Engineer: Which surface of the target does the binder cover?

Analyst: A helical face of a hemerythrin-like domain-containing protein from Paenibacillus, where hydrophobic side chains lie among many acidic ones. All structures and binding effects here are computed, not measured, and may be mistaken.

Engineer: The target is: MTAYLGPAWRRLTEEHRSLGDMVYTLEAKVRAAGMDRGGRRSFPEWVLDDLHRSAAALRAELDLHSLWETKDLFPWLMELFPTPEGHIIVTSLWMLEKEHELADEFFDSFFREVGDLKAGRRGAALTRVLEDLMQAVRLVREHLEAEEDLLLPLMQESLQLAGEQG

The starting minibinder is: RDLYRDFRIFRRFRRVFRRFIRDLWRLFSRLRGGDDGGDARSRLPRLFRRLLRFNRRYQRFFERRDR

Modelled complex:
């Protein structure tokens, strides 16, 4: 039990740091793209392509991180806390997973809108592209913060429980 | 589905959720520190019950959304 905690703590904190850096960088790019639009109907295709690649990279890393949490970290945490605390932990972890799903929906919307914009489809709007991406980025930042608020104290509590039971 | 409406509802849930988690951490810290441990022990079951009711409301929101 305790042999897993050290590596898990290191992985969680490192992946959150890496994801946080990607979020910060992408947020800055979205803000810059919005400022450059002043009065313009479009912006250079390379800006749109850069936003697209950066969003895809962030989503891919978030998905891999969330998969590790769901397959490895969360089951390990749930085994350490019997009922009734176990019920609160299970439902709290489920809420984090739904938060991730909502972020993915904004990413999906962004990717569809980029495709529509490049295809010249009617109703495609650059403002919606930037709005959807900014919401996705904000959701990821807030999701990472919520995970840290829940998971770090739970892992610290797990360490004390394991030390007492030996 | 209307993502922006769902996001606004979700933000309300998230604010409450984060407050519960912060309160939970404060109570656990008091128990470990020995400070006010008796008061923290009496408040913890109430906090868990409130958090469970909140989590069920949140769960029902997503279940209705997925129908």
């Amino acid at each position: 039990m305790t042999a897993y905690l050290g590596p898990a703590w290191r992985r969680l904190t490192e992946e959150h740091r890496s994801l946080g850096d990607m979020v910060y960088t992408l947020e800055a790019k979205v803000r810059a793209a919005g400022m450059d639009r002043g009065g313009r109907r479009s912006f250079p295709e390379w800006v749109l392509d850069d936003l697209h690649r950066s969003a895809a990279a962030l989503r891919a890393e978030l998905d891999l991180h969330s998969l590790w949490e769901t397959k490895d970290l969360f089951p390990w945490l749930m085994e350490l806390f019997p009922t009734p605390e176990g019920h609160i932990i299970v439902t709290s972890l489920w809420m984090l997973e739904k938060e991730h799903e909502l972020a993915d929906e904004f990413f999906d919307s962004f990717f569809r809108e980029v495709g529509d914009l490049k295809a010249g489809r009617r109703g495609a709007a650059l403002t919606r592209v930037l709005e959807d991406l900014m919401q996705a980025v904000r959701l990821v930042r807030e999701h990472l913060e919520a995970e840290e608020d829940l998971l770090l104290p739970l892992m610290q509590e797990s360490l004390q429980l394991a030390g007492e039971q030996g | 589905r209307d993502l922006y409406r769902d996001f606004r509802i979700f933000r309300r849930f998230r604010r409450v959720f984060r407050r519960f988690i912060r309160d939970l951490w404060r109570l656990f810290s008091r128990l470990r520190g020995g400070d006010d441990g008796g008061d923290a022990r009496s408040r913890l079951p109430r906090l868990f019950r409130r958090l469970l009711r909140f989590n069920r409301r949140y769960q029902r929101f997503f279940e209705r959304r997925d129908r």

What do Phe7His and Phe17His do in the binder's first helix?

Analyst: Together they are predicted to strengthen binding, and this variant becomes the working design. The start has no reliable placement, whereas now His7 hydrogen-bonds to target Gln135 and rests against Phe106 and Leu139, while His17 hydrogen-bonds to target Ser92 and meets Met95. Histidine's polar ring may suit these mixed patches, though neither change can be credited alone.

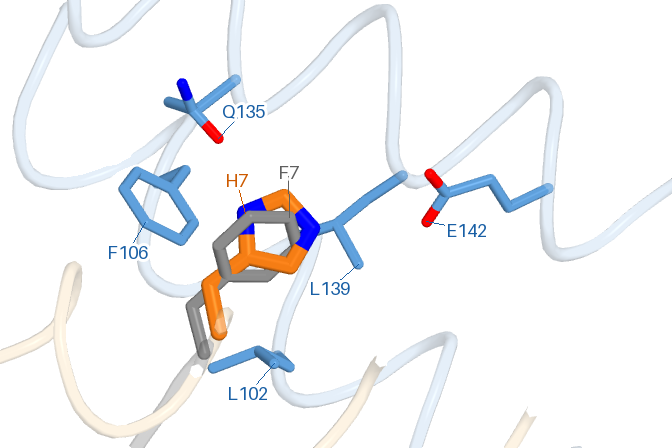
Phe7His, with the old side chain gray, the new one orange, and target residues including Phe106, Gln135 and Leu139 blue. Only one of the repeated predictions is pictured each time, with dashes for its possible hydrogen bonds; the discussion ignores those that don't recur across predictions.

Engineer: What about Phe10Trp with Arg11Asp?

Analyst: The pair is predicted to weaken binding and is dropped. Phe10 lies against target Glu99, Leu102 and Leu139, and Arg11 forms a salt bridge with target Glu142; the variant has no dependable pose. Tryptophan may crowd the site, or aspartate may repel the glutamate.

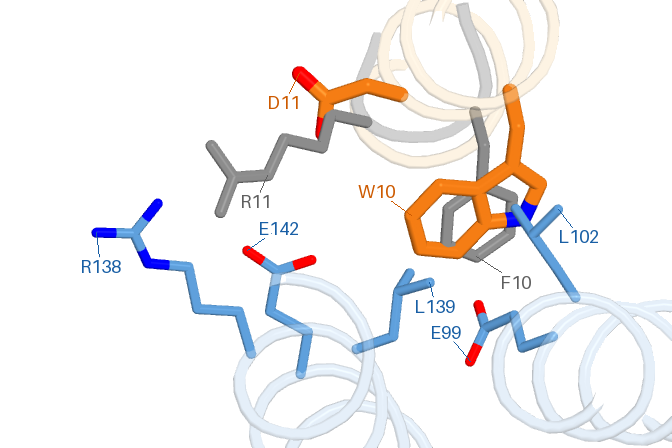
Phe10Trp and Arg11Asp with target Glu99, Leu102 and Glu142.

Engineer: And Phe28Ile, further along that helix?

Analyst: Predicted binding is about the same, so Phe28 stays. Either side chain only grazes target Glu157, apparently leaving little to lose.

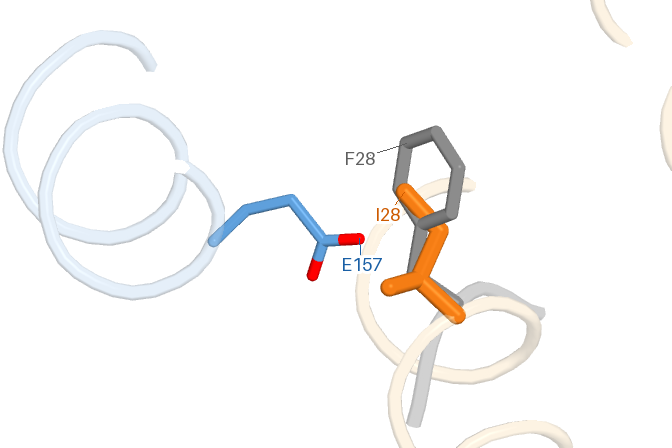
Phe28Ile with target Glu157.

Engineer: How about Phe48Gln and Arg49Ile in the second helix?

Analyst: They leave predicted binding essentially unchanged and aren't adopted. Phe48 sits against target Glu85 and Ile88, while glutamine merely brushes Pro84 and Ile88. Position 49 makes no lasting target contact either way.

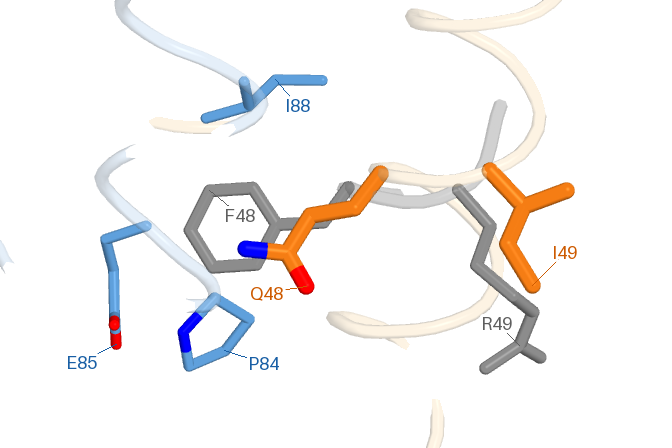
Phe48Gln and Arg49Ile with target Pro84, Glu85 and Ile88.

Engineer: Arg18Lys and Arg65Gln, one in each helix?

Analyst: No real shift in binding is predicted, and both arginines remain. Lys18 keeps the salt bridge to target Asp149 but loses the one to Glu145, and Gln65 gives up a bridge to target Glu105. Those lost pairings appear dispensable.

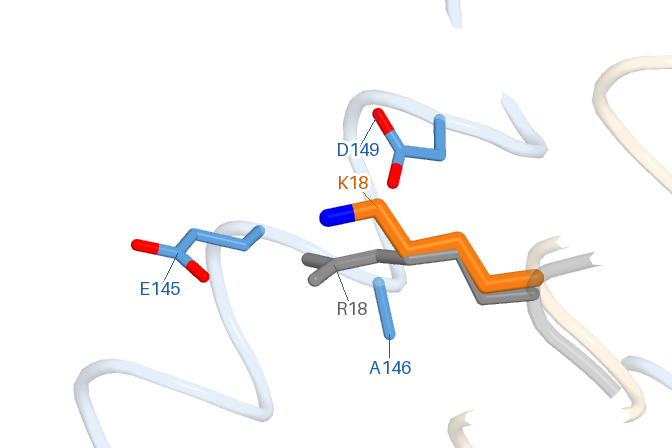
Arg18Lys with target Glu145 and Asp149.

Engineer: What happens with Leu3Phe and His17Arg?

Analyst: They are predicted to weaken binding greatly, so neither is kept. Leu3 nestles against target Glu105 and Phe106, and His17 bonds to target Ser92, but the variant cannot be placed confidently. Either larger side chain might fit poorly.

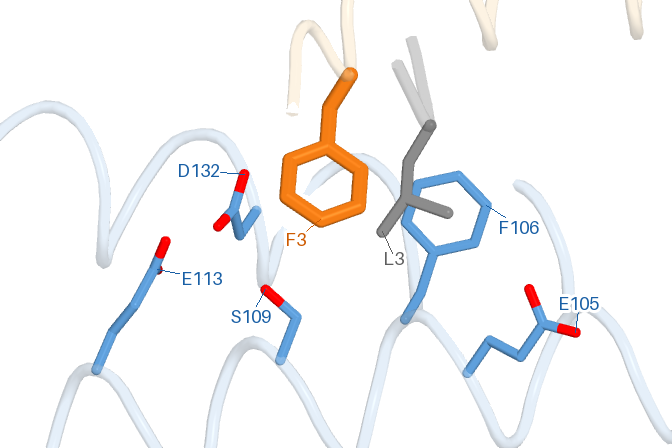
Leu3Phe with target Glu105 and Phe106.

Engineer: His7Asn with Gln59Trp?

Analyst: Predicted binding holds level, and the working design stands. Asn7 reproduces histidine's hydrogen bond to target Gln135 and its contacts with Phe106 and Leu139, suggesting that a ring is optional. Trp59, like glutamine, leans on target Trp94.

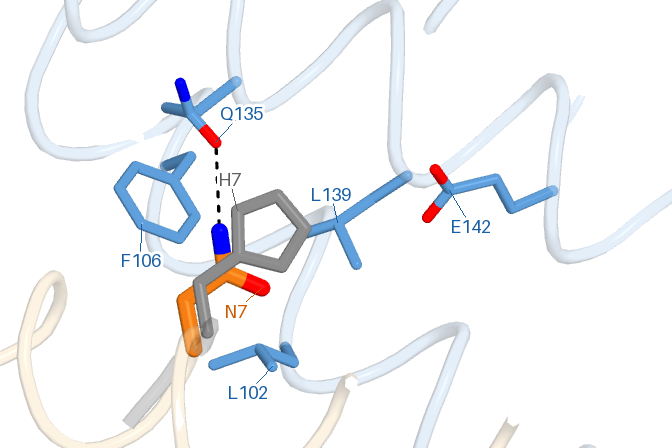
His7Asn with target Phe106, Gln135 and Leu139.

Engineer: What does Leu24Ile do in the first helix?

Analyst: It is predicted to strengthen binding and is carried forward. Neither side chain steadily touches the target at this stage. Binder Phe48 gains a contact with target Ile89, but the contacts offer no clear explanation.

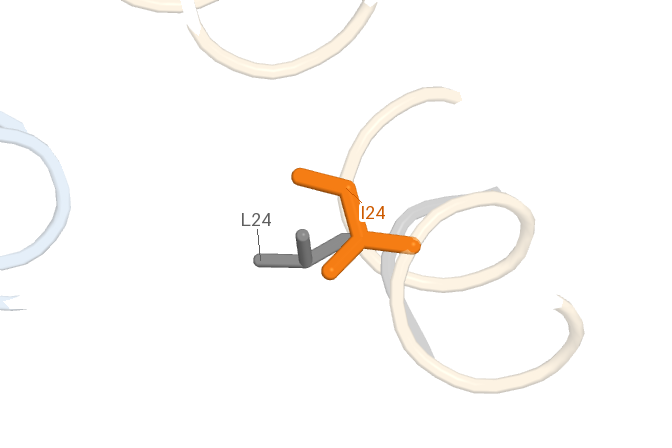
Leu24Ile, with no target residue near enough to draw.

Engineer: And Phe10Trp with His17Met?

Analyst: Binding is predicted to weaken sharply, and both are discarded. Phe10's contacts with target Glu99 and Leu102, and His17's with target Ser92 and Met95, give way to an uncertain pose. Methionine cannot match histidine's hydrogen bonding, and tryptophan is again a suspect, but their effects aren't separated.

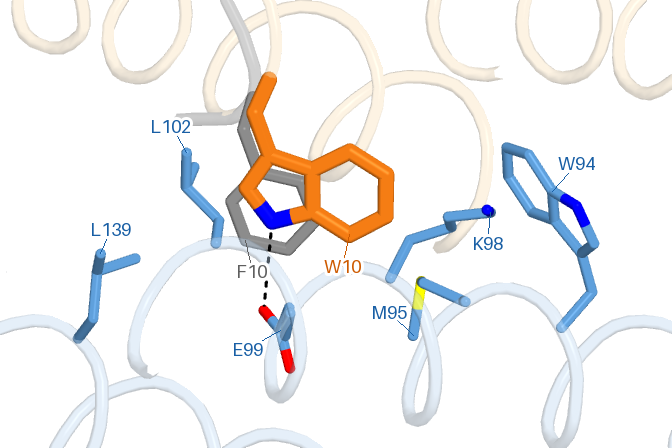
Phe10Trp with target Met95, Glu99 and Leu102.

Engineer: How does Ile21Lys fare?

Analyst: It is predicted to weaken binding, so isoleucine stays. This first-helix position trades target Leu150 for Ile88, and binder Trp25 loses target Pro153. A charge probably sits poorly among such hydrophobic neighbours.

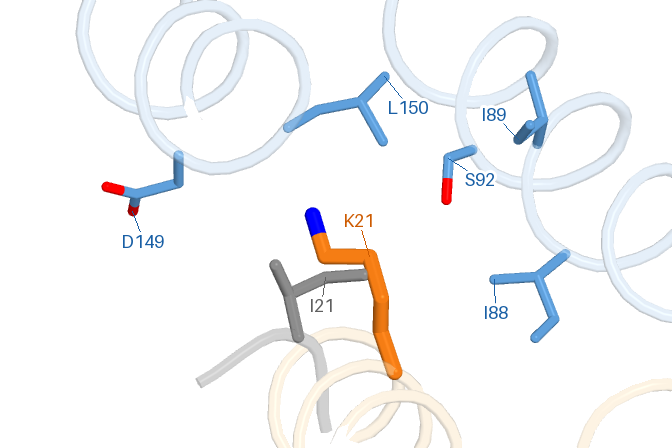
Ile21Lys with target Ile88 and Leu150.

Engineer: Trp25Arg, one helical turn along?

Analyst: This too is predicted to weaken binding and is set aside. Arginine still meets target Pro153, but binder Arg14 loses target Ala146 and binder Phe48 loses target Ile89. The broad tryptophan ring may help seat the binder.

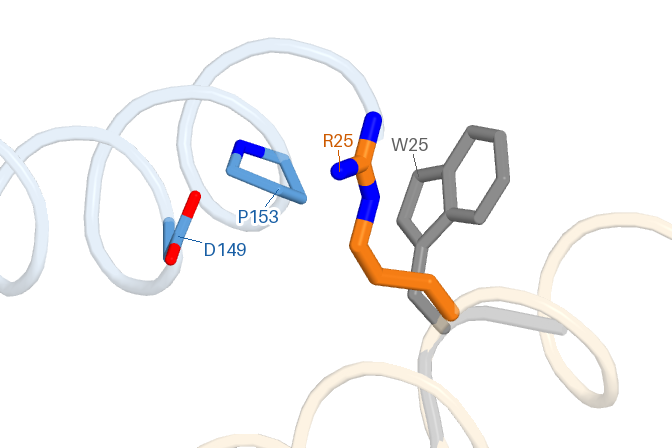
Trp25Arg with target Asp149 and Pro153.

Engineer: What about Phe48Gln alone?

Analyst: Predicted binding hardly moves, and Phe48 is retained. Packing against target Glu85, Ile88 and Ile89 dwindles to glancing contact with Pro84 and Ile88, and other second-helix contacts disappear. The contacts don't explain why this is tolerated.

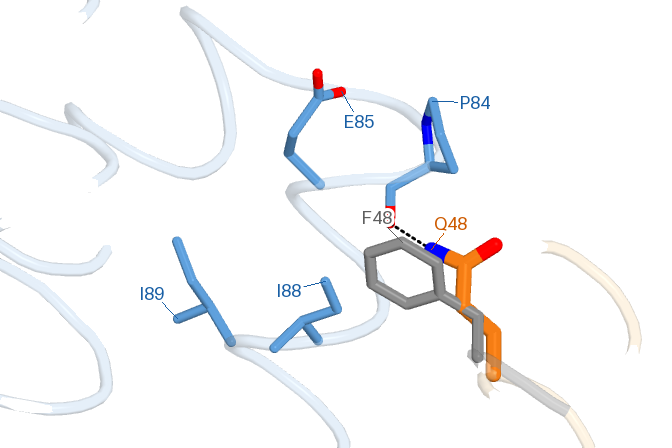
Phe48Gln with target Pro84, Glu85, Ile88 and Ile89.

Engineer: Arg14Tyr, midway along the first helix?

Analyst: The change is predicted to weaken binding and isn't kept. Arginine forms salt bridges with target Glu99 and Glu142. Tyrosine instead touches target Met95, Ala146 and Leu150 and hydrogen-bonds to Asp149, which apparently cannot replace a positive charge between acids.

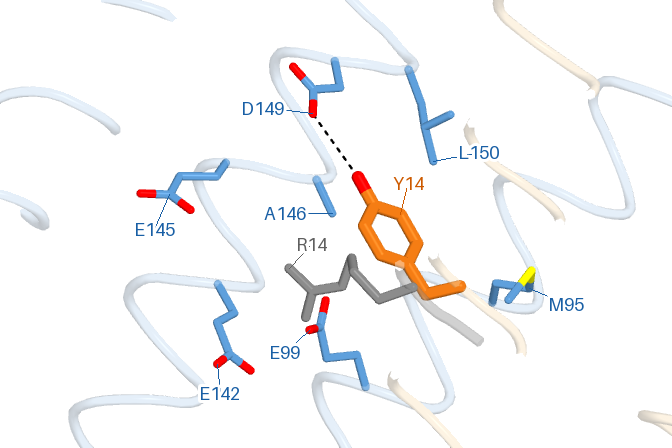
Arg14Tyr with target Glu99, Glu142 and Asp149.

Engineer: Asp6Gly together with Leu52Met?

Analyst: They are predicted to weaken binding severely and are rejected. Asp6 only skims target Leu102, and Leu52 rests on target Ile88; afterwards no trustworthy pose emerges. Glycine may loosen the first helix, or methionine may disturb the second helix's packing.

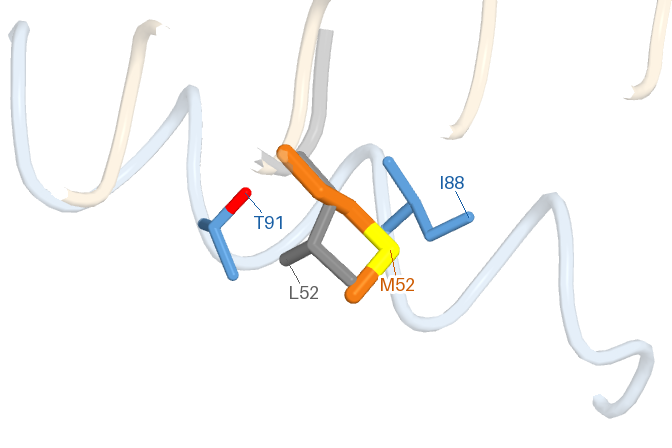
Leu52Met laid onto the earlier design's pose, with target Ile88 and Thr91.

Engineer: Phe10Tyr and Asp66Thr?

Analyst: Binding is predicted to weaken, so neither carries forward. Tyr10 gains a hydrogen bond to target Glu99 and exchanges Leu102 for Leu139, while Thr66 removes a negative charge near target Glu101. Both sound helpful, yet the second helix loses contacts with target Ile88, Thr91 and Trp94. Accommodating the hydroxyl might shift the binder, though that change isn't isolated.

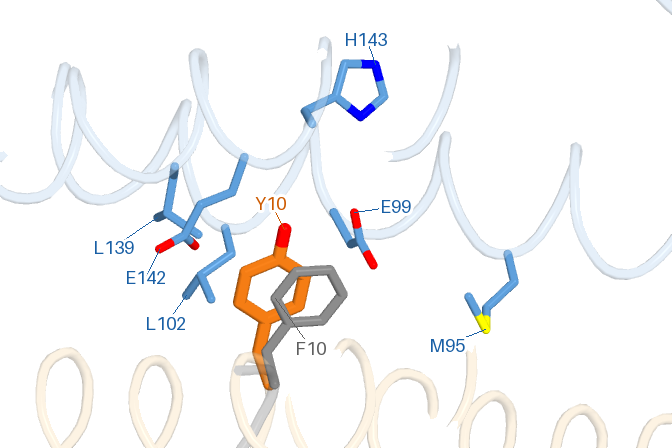
Phe10Tyr with target Glu99, Leu102 and Leu139.

Engineer: What of Gln59Glu in the second helix?

Analyst: It is predicted to strengthen binding and joins the working design. Both side chains lie against target Trp94. Binder Phe10 gains target Lys98 and binder Phe13 gains target Trp94 and Met95, while some contacts elsewhere vanish, including Ile21's with target Leu150. The benefit may be an indirect resettling.

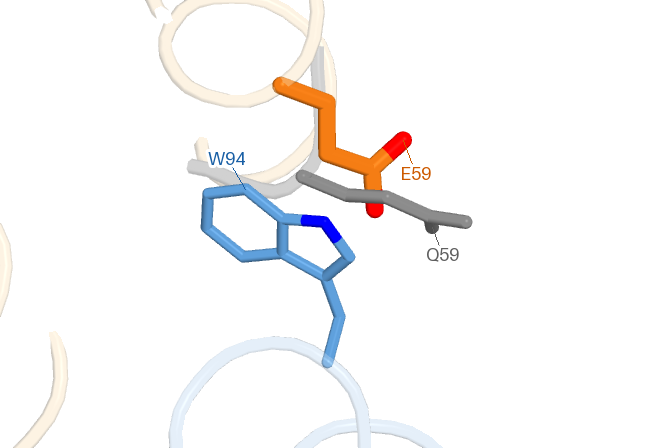
Gln59Glu with target Trp94.

Engineer: And Phe13Tyr in the first?

Analyst: This is predicted to strengthen binding further and is kept. The ring stays on target Trp94 and Met95, and binder Ile21 recovers target Leu150. The hydroxyl shows no hydrogen bond to the target, so its role is unclear.

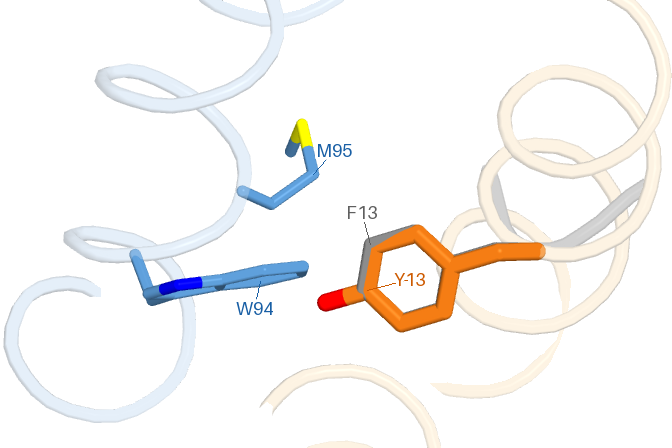
Phe13Tyr with target Trp94 and Met95.

Engineer: How about Arg14Lys with Phe28Ile?

Analyst: The pair is predicted to strengthen binding, and both are adopted. By now Arg14 only brushes the target, whereas lysine forms a salt bridge with target Glu99, lies along Met95 and hydrogen-bonds to Glu142's backbone. Ile28 keeps target Pro84 but loses Glu85, and binder Arg11 regains its bridge to target Glu142. Lysine is the plausible contributor, although Phe28Ile's neutral result comes from an earlier design.

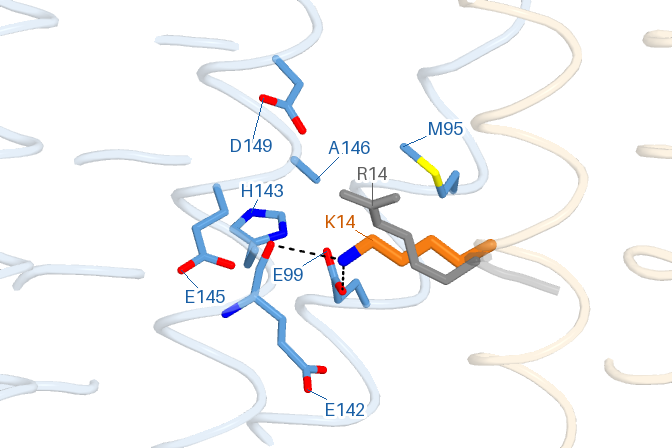
Arg14Lys with target Met95, Glu99 and Glu142.

Engineer: Which design is best overall?

Analyst: The one carrying Phe7His, Phe13Tyr, Arg14Lys, Phe17His, Leu24Ile, Phe28Ile and Gln59Glu, which together are predicted to strengthen binding greatly over the start: RDLYRDHRIFRRYKRVHRRFIRDIWRLISRLRGGDDGGDARSRLPRLFRRLLRFNRRYERFFERRDR

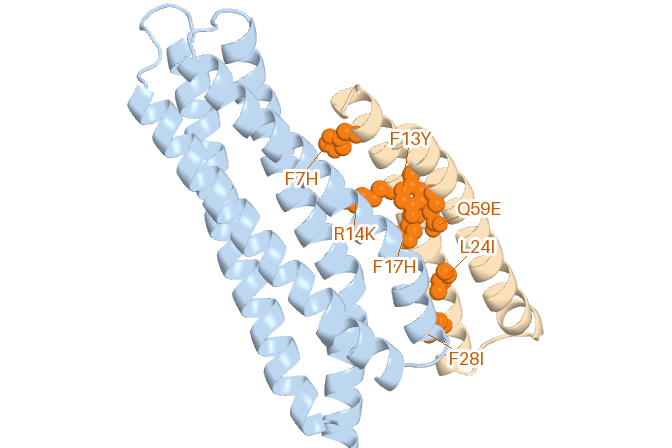
The final complex, with the target pale blue, the binder pale orange and the changed side chains as orange spheres.

Engineer: So what does this target want from a binder?

Analyst: The predictions favor a first helix that matches the surface's mixed chemistry. That means compact hydrogen-bonding residues, histidine or asparagine at 7 and histidine at 17, facing target Gln135 and Ser92. It means positive charges at 11, 14 and 18, facing target Glu142, Glu99 and Asp149, with the clearest evidence at 14. Binder Phe10, Tyr13, Ile21, Ile24 and Trp25 supply packing, supported by Glu59 against target Trp94, while positions 28, 48 and 49 seem tolerant.

They disfavor tyrosine at 14, lysine at 21 and arginine at 25. Larger side chains at 3 and 10, glycine at 6, aspartate at 11, replacing His17 and methionine at 52 also look risky, though each appears only alongside another change.